Q: The target is a putative beta-lactamase-inhibitor-like PepSY-like domain-containing protein from Brachyspira: MDILSSNNLPQKARNFIETYFSNYYLFKVTFNSSYSAVFKGGSSINFNTKGEWTSIIGNGNEIPFNIVEKLAEDNLIEKEIIKTIKDKYTSFNIYRIIKRKNKYEIEINNNIIIIDIEGNILKIKNV

The starting antibody Fv, numbered sequentially along each chain, is: VH: QVQLVQSGAEVKKPGASVKVSCKAFGYTFTDYLIHWVRQAPGQGLEWVGWIYPELGNTNYAQKFQGRVTMTRDTSISTAYMELSRLRSDDTAVYYCARGSLGEGDLDIWGQGTMVTVSS VL: DIQMTQSPSSVSASVGDRVTIACRASESLDIQVNWYQQRPGKAPQLLIYATDDLESGVPSRFSGSGSGTDFTLTINSLQPEDFATYYCQQFYDDRMTFGGGTKLEIK

Predicted complex (target, then binder):
Amino acid sequence: MDILSSNNLPQKARNFIETYFSNYYLFKVTFNSSYSAVFKGGSSINFNTKGEWTSIIGNGNEIPFNIVEKLAEDNLIEKEIIKTIKDKYTSFNIYRIIKRKNKYEIEINNNIIIIDIEGNILKIKNV
Amino acid sequence: QVQLVQSGAEVKKPGASVKVSCKAFGYTFTDYLIHWVRQAPGQGLEWVGWIYPELGNTNYAQKFQGRVTMTRDTSISTAYMELSRLRSDDTAVYYCARGSLGEGDLDIWGQGTMVTVSS
Amino acid sequence: DIQMTQSPSSVSASVGDRVTIACRASESLDIQVNWYQQRPGKAPQLLIYATDDLESGVPSRFSGSGSGTDFTLTINSLQPEDFATYYCQQFYDDRMTFGGGTKLEIK
């Protein structure tokens, strides 16, 4: 794992952080087979080479749902995913969102759900 | 079309070094990791390490730490693996393979380079 | 590092059979497992990534499953081109390991 300057993040990744995580303090940028922005408090975001987010990890902290809703409004996560979460859960905290090729892995409450891009839950497992 | 093309077979004596090249075609070389994987005759696959061409940083399997060096030349879209202090049990086919950042799936493989180490 | 123990080391089967190959991780981590096919004299080819997702162009008779430490590759209705060696593989914490391989032979 290498520690990098923030200038090593792709520009799109830097813009993403400024737009959606502007109230977070960027602690460091690392590379551990992917680009990672690590915030004070331990939350992190991983990015691909184009600067598109691939995971948002709370590391014990909740990911604020208003951020997730804004990502859906801006087509950075499928709206169908948000709808399914709201329909299934009356009260929830999200701790981790991982984007896969055709599905998402989401840690919500005491569970991990695997949900496809159409909003269908494929699997639920306990944390 | 996406492909990785490797340098030709090598015959070396114990104690020598070998440097294998892997040239990328049909995709942006700096967008992916390059892994090196070897296979001794009649044996399974063994991961050697990866290099990230954009930054030049590497991660090596512990077994090869201190004997392997991975480099690249982004101007010609080519990765290199050099293995030093060769011994007979380094005889293997050495593959390069492409992987996405943060992912372990190797979707494009080179044709392999046979390295034979004999006295 | 995580060791991947693959079983059986070889299996003899006929065209049309259903075959299941197992792979066990040495630690119970939240890992994903990839599967590769290698025909004699050829480089390996990716079949399954992220435990259960088919790579583009791979026939639907191949499937993957598993979680925790136990993972499987299943081949339904074997075809002649499926007689090859199969490897599982993990990539946890930026370090990769492969299973020892399973040679699938014609009976």

A: All structures and binding outcomes here are computed predictions, not measurements.

Q: What does the heavy-chain substitution H:p.Leu101Gly do in CDR-H3?

A: With H:Leu101, the antibody has no reliable placement on the target. Predicted binding is far stronger with glycine, and this variant becomes the working design. H:Gly101 only grazes target Ser33, Ser34 and Thr49, so removing bulk or freeing the backbone probably lets the loop settle.

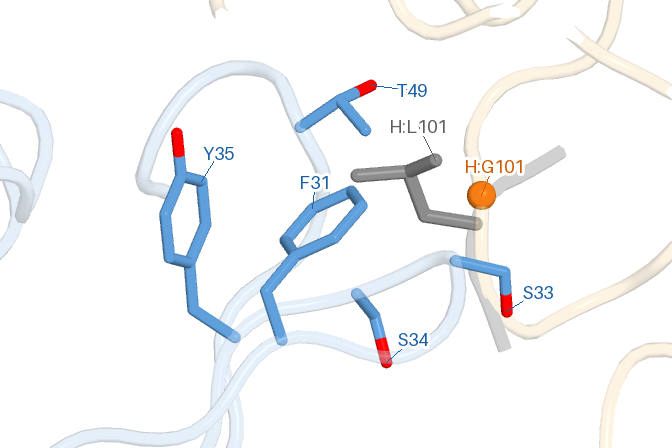
H:p.Leu101Gly, with the old residue gray, the new orange, and target Phe31, Ser33, Ser34, Tyr35 and Thr49 blue. The close-ups each come from a single predicted structure, whose polar contacts are dashed; the text follows the consensus of the predictions, so the two can differ.

Q: What about H:p.Glu54Lys with H:p.Asn57Leu in CDR-H2?

A: H:Glu54 brushes target Tyr35, while H:Asn57 hydrogen-bonds to target Asp2 and rests against Phe31. Predicted affinity is higher, and both substitutions are kept. H:Lys54 skims target Pro10, Tyr35 and Thr49, and H:Leu57 lies against Asp2 and Phe31. Leucine may suit that aromatic ring better, though either change could be responsible.

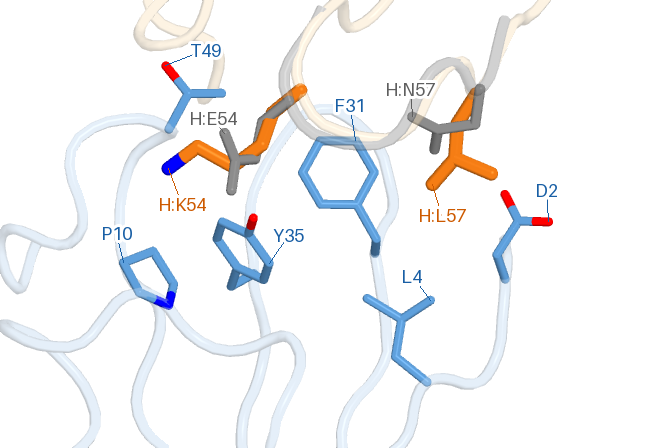
H:p.Glu54Lys and H:p.Asn57Leu with target Asp2, Pro10, Phe31, Tyr35 and Thr49.

Q: And H:p.Asp31Gly with the light-chain substitution L:p.Asp30Glu?

A: In CDR-H1, H:Asp31 contacts target Lys50 and hydrogen-bonds through its backbone to Thr49. In CDR-L1, L:Asp30 sits near the target's similarly charged Glu105. The variant scores below the working design. Glycine keeps the backbone bond but loses Lys50, L:Glu30 makes no lasting contact, and L:Gln32 leaves target Arg100. The lost packing may explain the decline.

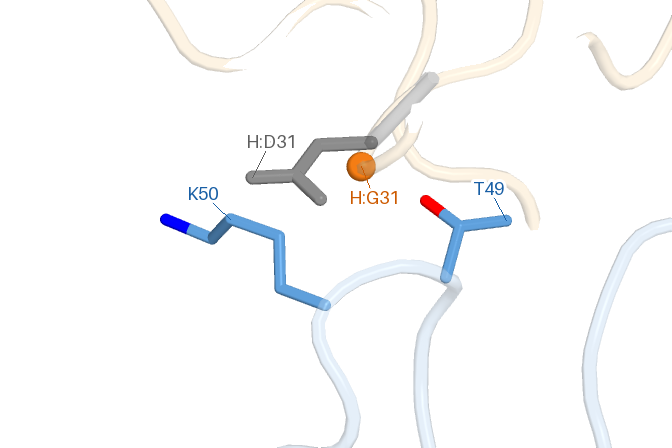
H:p.Asp31Gly beside target Thr49 and Lys50.

Q: How does H:p.Tyr32Leu fare in CDR-H1?

A: H:Tyr32 lies against target Lys50 and hydrogen-bonds to it. Replacing it is expected to reduce affinity. Leucine hardly reaches target Thr49 or Lys50, and Thr49 loses its packing with H:Leu33 and a bond to the H:Ser100 backbone. The tyrosine seems to brace neighboring contacts too.

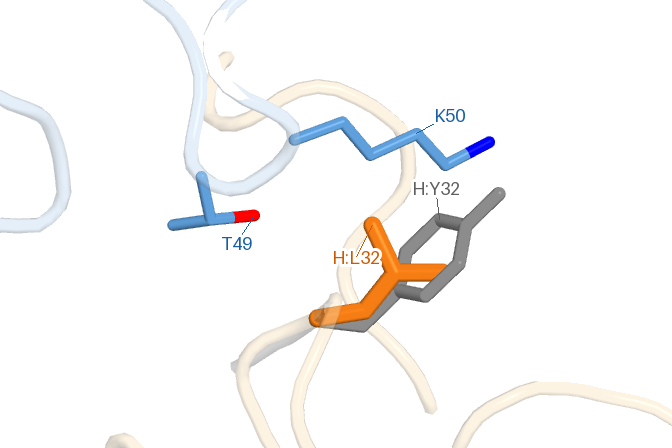
H:p.Tyr32Leu beside target Thr49 and Lys50.

Q: What happens with H:p.Asp31Thr plus L:p.Tyr49Gln?

A: H:Asp31 meets target Thr49 and Lys50, while framework residue L:Tyr49 leans on target Lys101 and hydrogen-bonds to Asn102. Predicted binding is weaker. The new residues retain only the Thr49 and Lys101 contacts. Salt bridges from H:Asp105 to target Lys101 and L:Asp53 to target Lys103 also vanish, suggesting a looser hold on this basic patch.

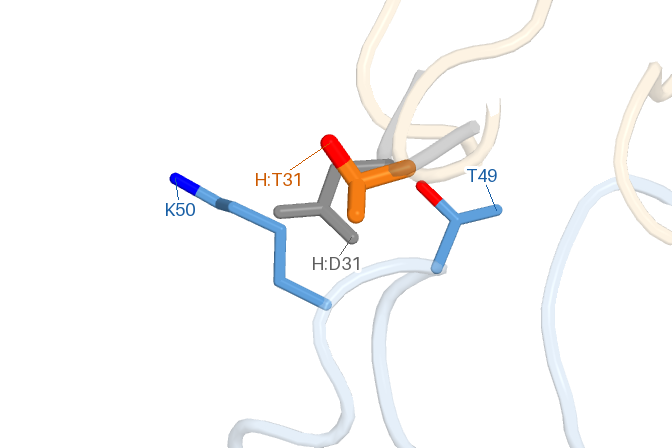
H:p.Asp31Thr with target Thr49 and Lys50.

Q: And H:p.Trp50Ser with H:p.Leu55Trp, both in CDR-H2?

A: H:Trp50 covers target Phe31 and Ser33, whereas H:Leu55 grazes target Leu4, Asn8 and Tyr35. The pair is predicted to be severely damaging. H:Trp55 settles against Asn8 and Tyr35, but H:Ser50 has no stable contact. The added packing probably cannot replace a large ring on Phe31.

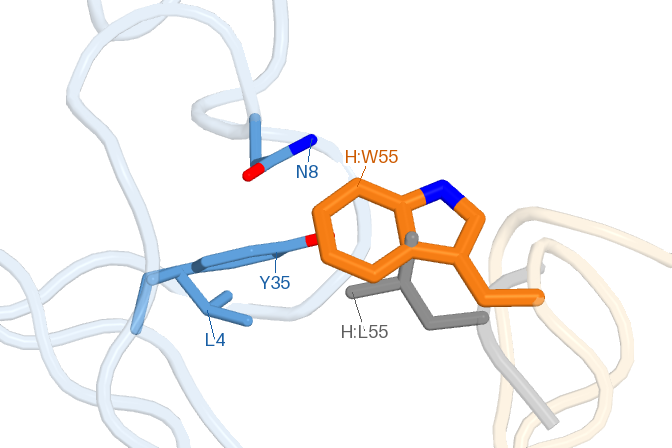
H:p.Leu55Trp near target Leu4, Asn8 and Tyr35.

Q: What about H:p.Leu33Gln in CDR-H1 with L:p.Asp94Gly in CDR-L3?

A: H:Leu33 touches target Ser33 and Thr49, and L:Asp94 packs and hydrogen-bonds with target Asn32 and Ser33. The pair is predicted to be tolerated, scoring about level, and is not adopted. Glutamine keeps the packing and adds a bond to the Ser33 backbone, while glycine makes only glancing contact. Gain and loss may cancel.

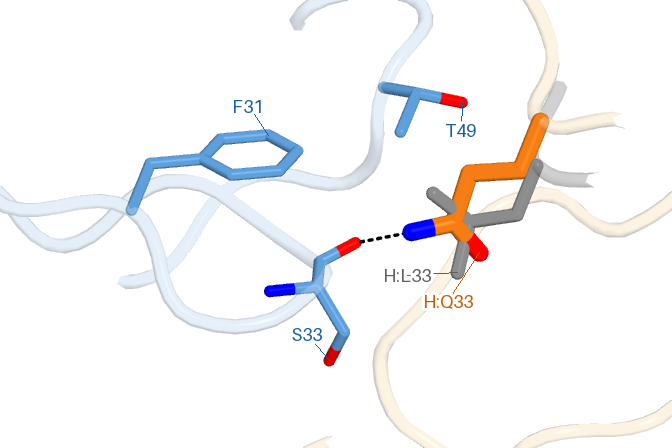
H:p.Leu33Gln with target Phe31, Ser33 and Thr49.

Q: How do H:p.Tyr32Ile and H:p.Leu57Arg do together?

A: H:Tyr32 holds target Lys50, and H:Leu57 meets target Asp2 and Phe31. Predicted affinity is far lower. Arginine gains a salt bridge with Asp2, but isoleucine touches Lys50 without a hydrogen bond. The same Thr49 contacts disappear as with H:p.Tyr32Leu, which implicates the missing tyrosine without clearing the arginine.

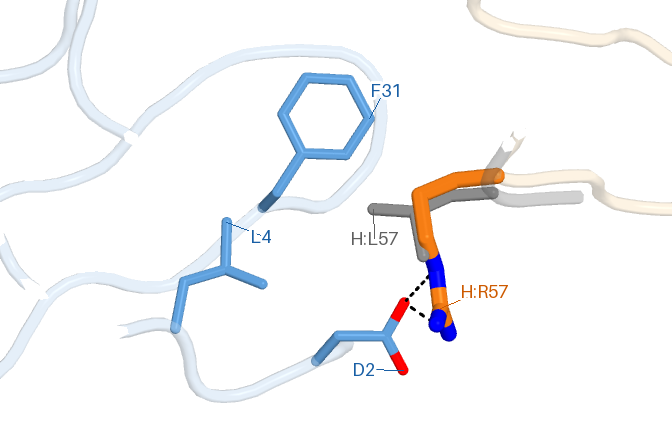
H:p.Leu57Arg near target Asp2, Leu4 and Phe31.

Q: And H:p.Trp50Met with L:p.Asp30Glu?

A: H:Trp50 rests on target Phe31 and Ser33, and L:Asp30 lies near target Glu105. This variant scores below the working design. Methionine merely brushes Ser33, L:Glu30 finds no steady partner, and H:Asp105 loses its salt bridge. Both replacements of H:Trp50 give up Phe31, so the broad ring probably matters, although neither occurs alone.

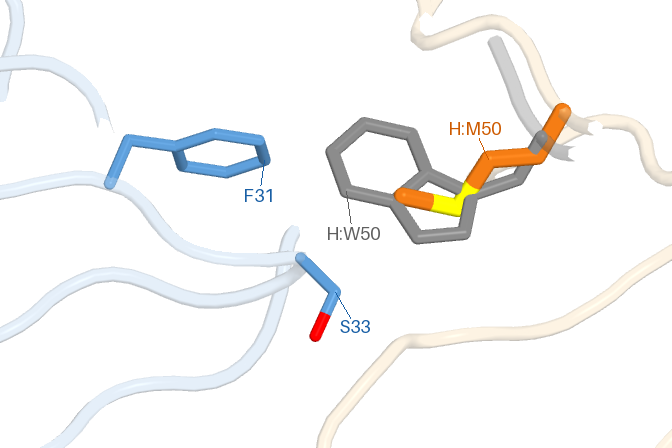
H:p.Trp50Met beside target Phe31 and Ser33.

Q: What comes of H:p.Tyr52Asn with H:p.Leu57Phe in CDR-H2?

A: H:Tyr52 nestles among target Phe31, Tyr35 and Thr49, hydrogen-bonding to Tyr35 and the Thr49 backbone. H:Leu57 touches target Asp2 and Phe31. Predicted binding is much weaker. Asparagine keeps only the Phe31 contact and Tyr35 bond, while phenylalanine additionally reaches target Leu4. Losing the ring of H:Tyr52 plausibly outweighs that gain.

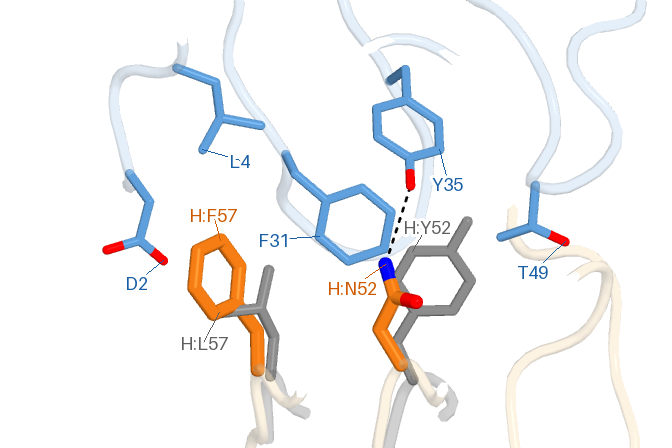
H:p.Tyr52Asn and H:p.Leu57Phe with target Asp2, Leu4, Phe31, Tyr35 and Thr49.

Q: What does H:p.Asp31Trp do alone?

A: H:Asp31 contacts target Thr49 and Lys50, and the substitution is expected to reduce affinity. Tryptophan preserves both contacts, but the CDR-H3 salt bridges to target Arg100 and Lys101 disappear. Its bulk may shift the interface, and it offers no negative charge to complement Lys50.

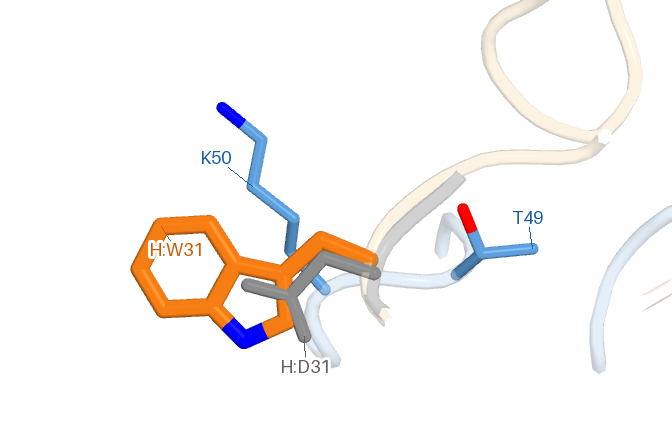
H:p.Asp31Trp beside target Thr49 and Lys50.

Q: And H:p.Asp31Lys?

A: This replaces the same aspartate beside target Thr49 and Lys50. The variant scores far below the working design. No dependable bound arrangement emerges, so contacts cannot explain it. Repulsion from Lys50 is plausible, since every variant removing this acid scores lower, and charge reversal lowest.

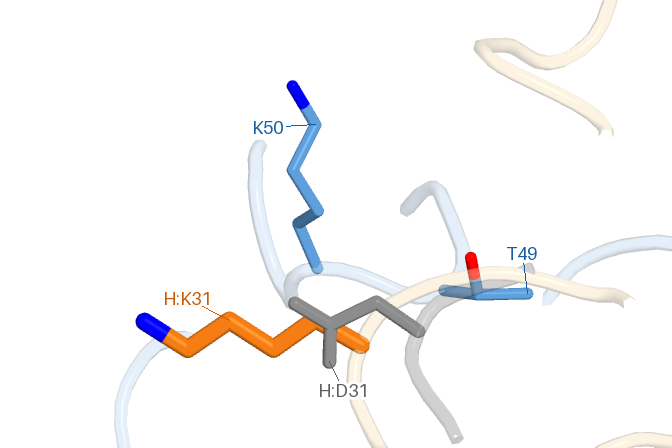
H:p.Asp31Lys with target Thr49 and Lys50.

Q: What about L:p.Asp53Gln with L:p.Glu55Ala in CDR-L2?

A: L:Asp53 forms a salt bridge with target Lys103, and L:Glu55 skims target Lys101. The pair is predicted to be damaging. Glutamine instead packs and hydrogen-bonds with target Asn102, while alanine has no persistent contact. Removing two acids likely weakens attraction to these lysines.

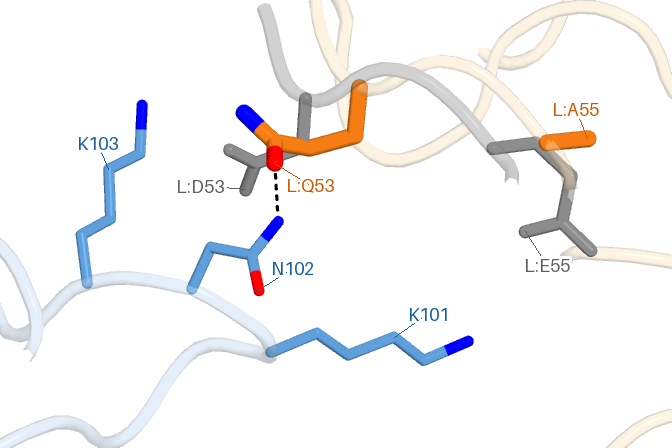
L:p.Asp53Gln and L:p.Glu55Ala near target Lys101, Asn102 and Lys103.

Q: How does H:p.Tyr52Phe fare with L:p.Asp94Gly?

A: H:Tyr52 sits against target Phe31, Tyr35 and Thr49, hydrogen-bonding to the latter two, and L:Asp94 bonds to target Asn32 and Ser33. The pair is predicted to be advantageous and joins the working design. Phenylalanine keeps the packing without the hydrogen bonds, and glycine only grazes the loop. Meanwhile, H:Leu33 gains target Phe31, and the L:Asp93 backbone bonds to Asn32. The interface may seat more snugly, but neither substitution can take sole credit.

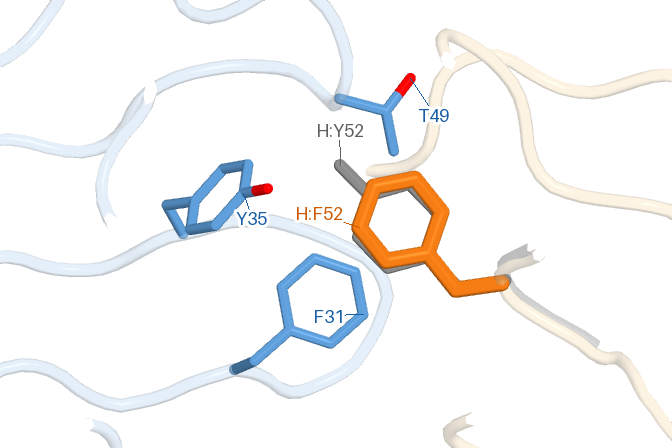
H:p.Tyr52Phe among target Phe31, Tyr35 and Thr49.

Q: And H:p.Leu33Phe with L:p.Tyr49Pro?

A: H:Leu33 now touches target Phe31, Ser33 and Thr49, and L:Tyr49 leans on target Lys101. Predicted affinity is much lower. Phenylalanine keeps those partners, but proline scarcely reaches Lys101, and heavy-chain contacts with target Tyr35, Lys50 and the Thr49 backbone are lost. The larger ring may crowd its neighbors, or proline may distort the framework.

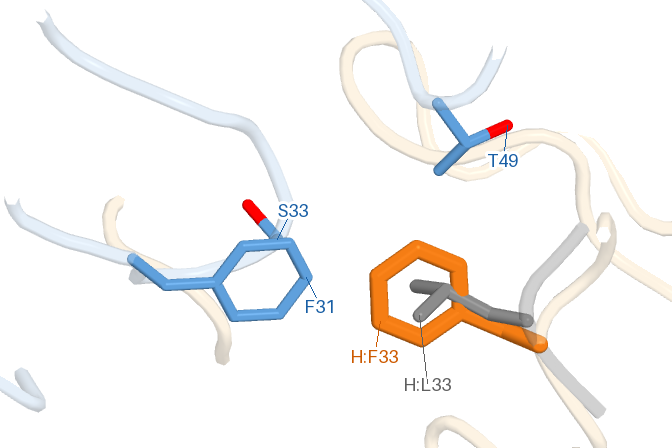
H:p.Leu33Phe with target Phe31, Ser33 and Thr49.

Q: Which design scores best overall?

A: The one carrying H:p.Leu101Gly, H:p.Glu54Lys, H:p.Asn57Leu, H:p.Tyr52Phe and L:p.Asp94Gly scores far above the start, with a confidently modeled interface: VH: QVQLVQSGAEVKKPGASVKVSCKAFGYTFTDYLIHWVRQAPGQGLEWVGWIFPKLGLTNYAQKFQGRVTMTRDTSISTAYMELSRLRSDDTAVYYCARGSGGEGDLDIWGQGTMVTVSS VL: DIQMTQSPSSVSASVGDRVTIACRASESLDIQVNWYQQRPGKAPQLLIYATDDLESGVPSRFSGSGSGTDFTLTINSLQPEDFATYYCQQFYDGRMTFGGGTKLEIK

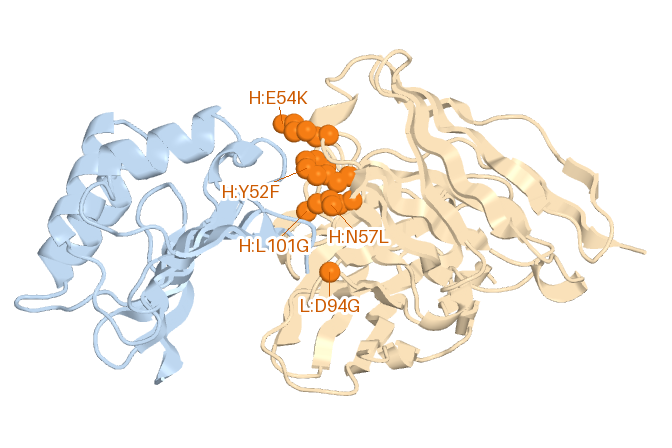
The whole final complex, with the target pale blue, the binder pale orange and side chains that differ from the start as orange spheres.

Q: What does this target want from a binder?

A: The predictions favor tiny H:Gly101 in CDR-H3 and a hydrophobic cluster around target Phe31, built from aromatic H:Trp50 and H:Phe52 with aliphatic H:Leu33 and H:Leu57. At target Thr49 and Lys50, they favor acidic H:Asp31, the ring and hydroxyl of H:Tyr32, and backbone bonds from H:Ser100. The target's basic patch suits acids, with H:Glu103 at Arg100 and L:Asp52 and L:Asp53 at Lys103, while L:Tyr49 covers Lys101.

The predictions most clearly disfavor restoring H:Leu101 or making H:Asp31 positive. Variants that strip away interface rings or CDR-L2 acids also score lower, as does added bulk at H:Leu33 paired with a framework proline, even when new contacts appear.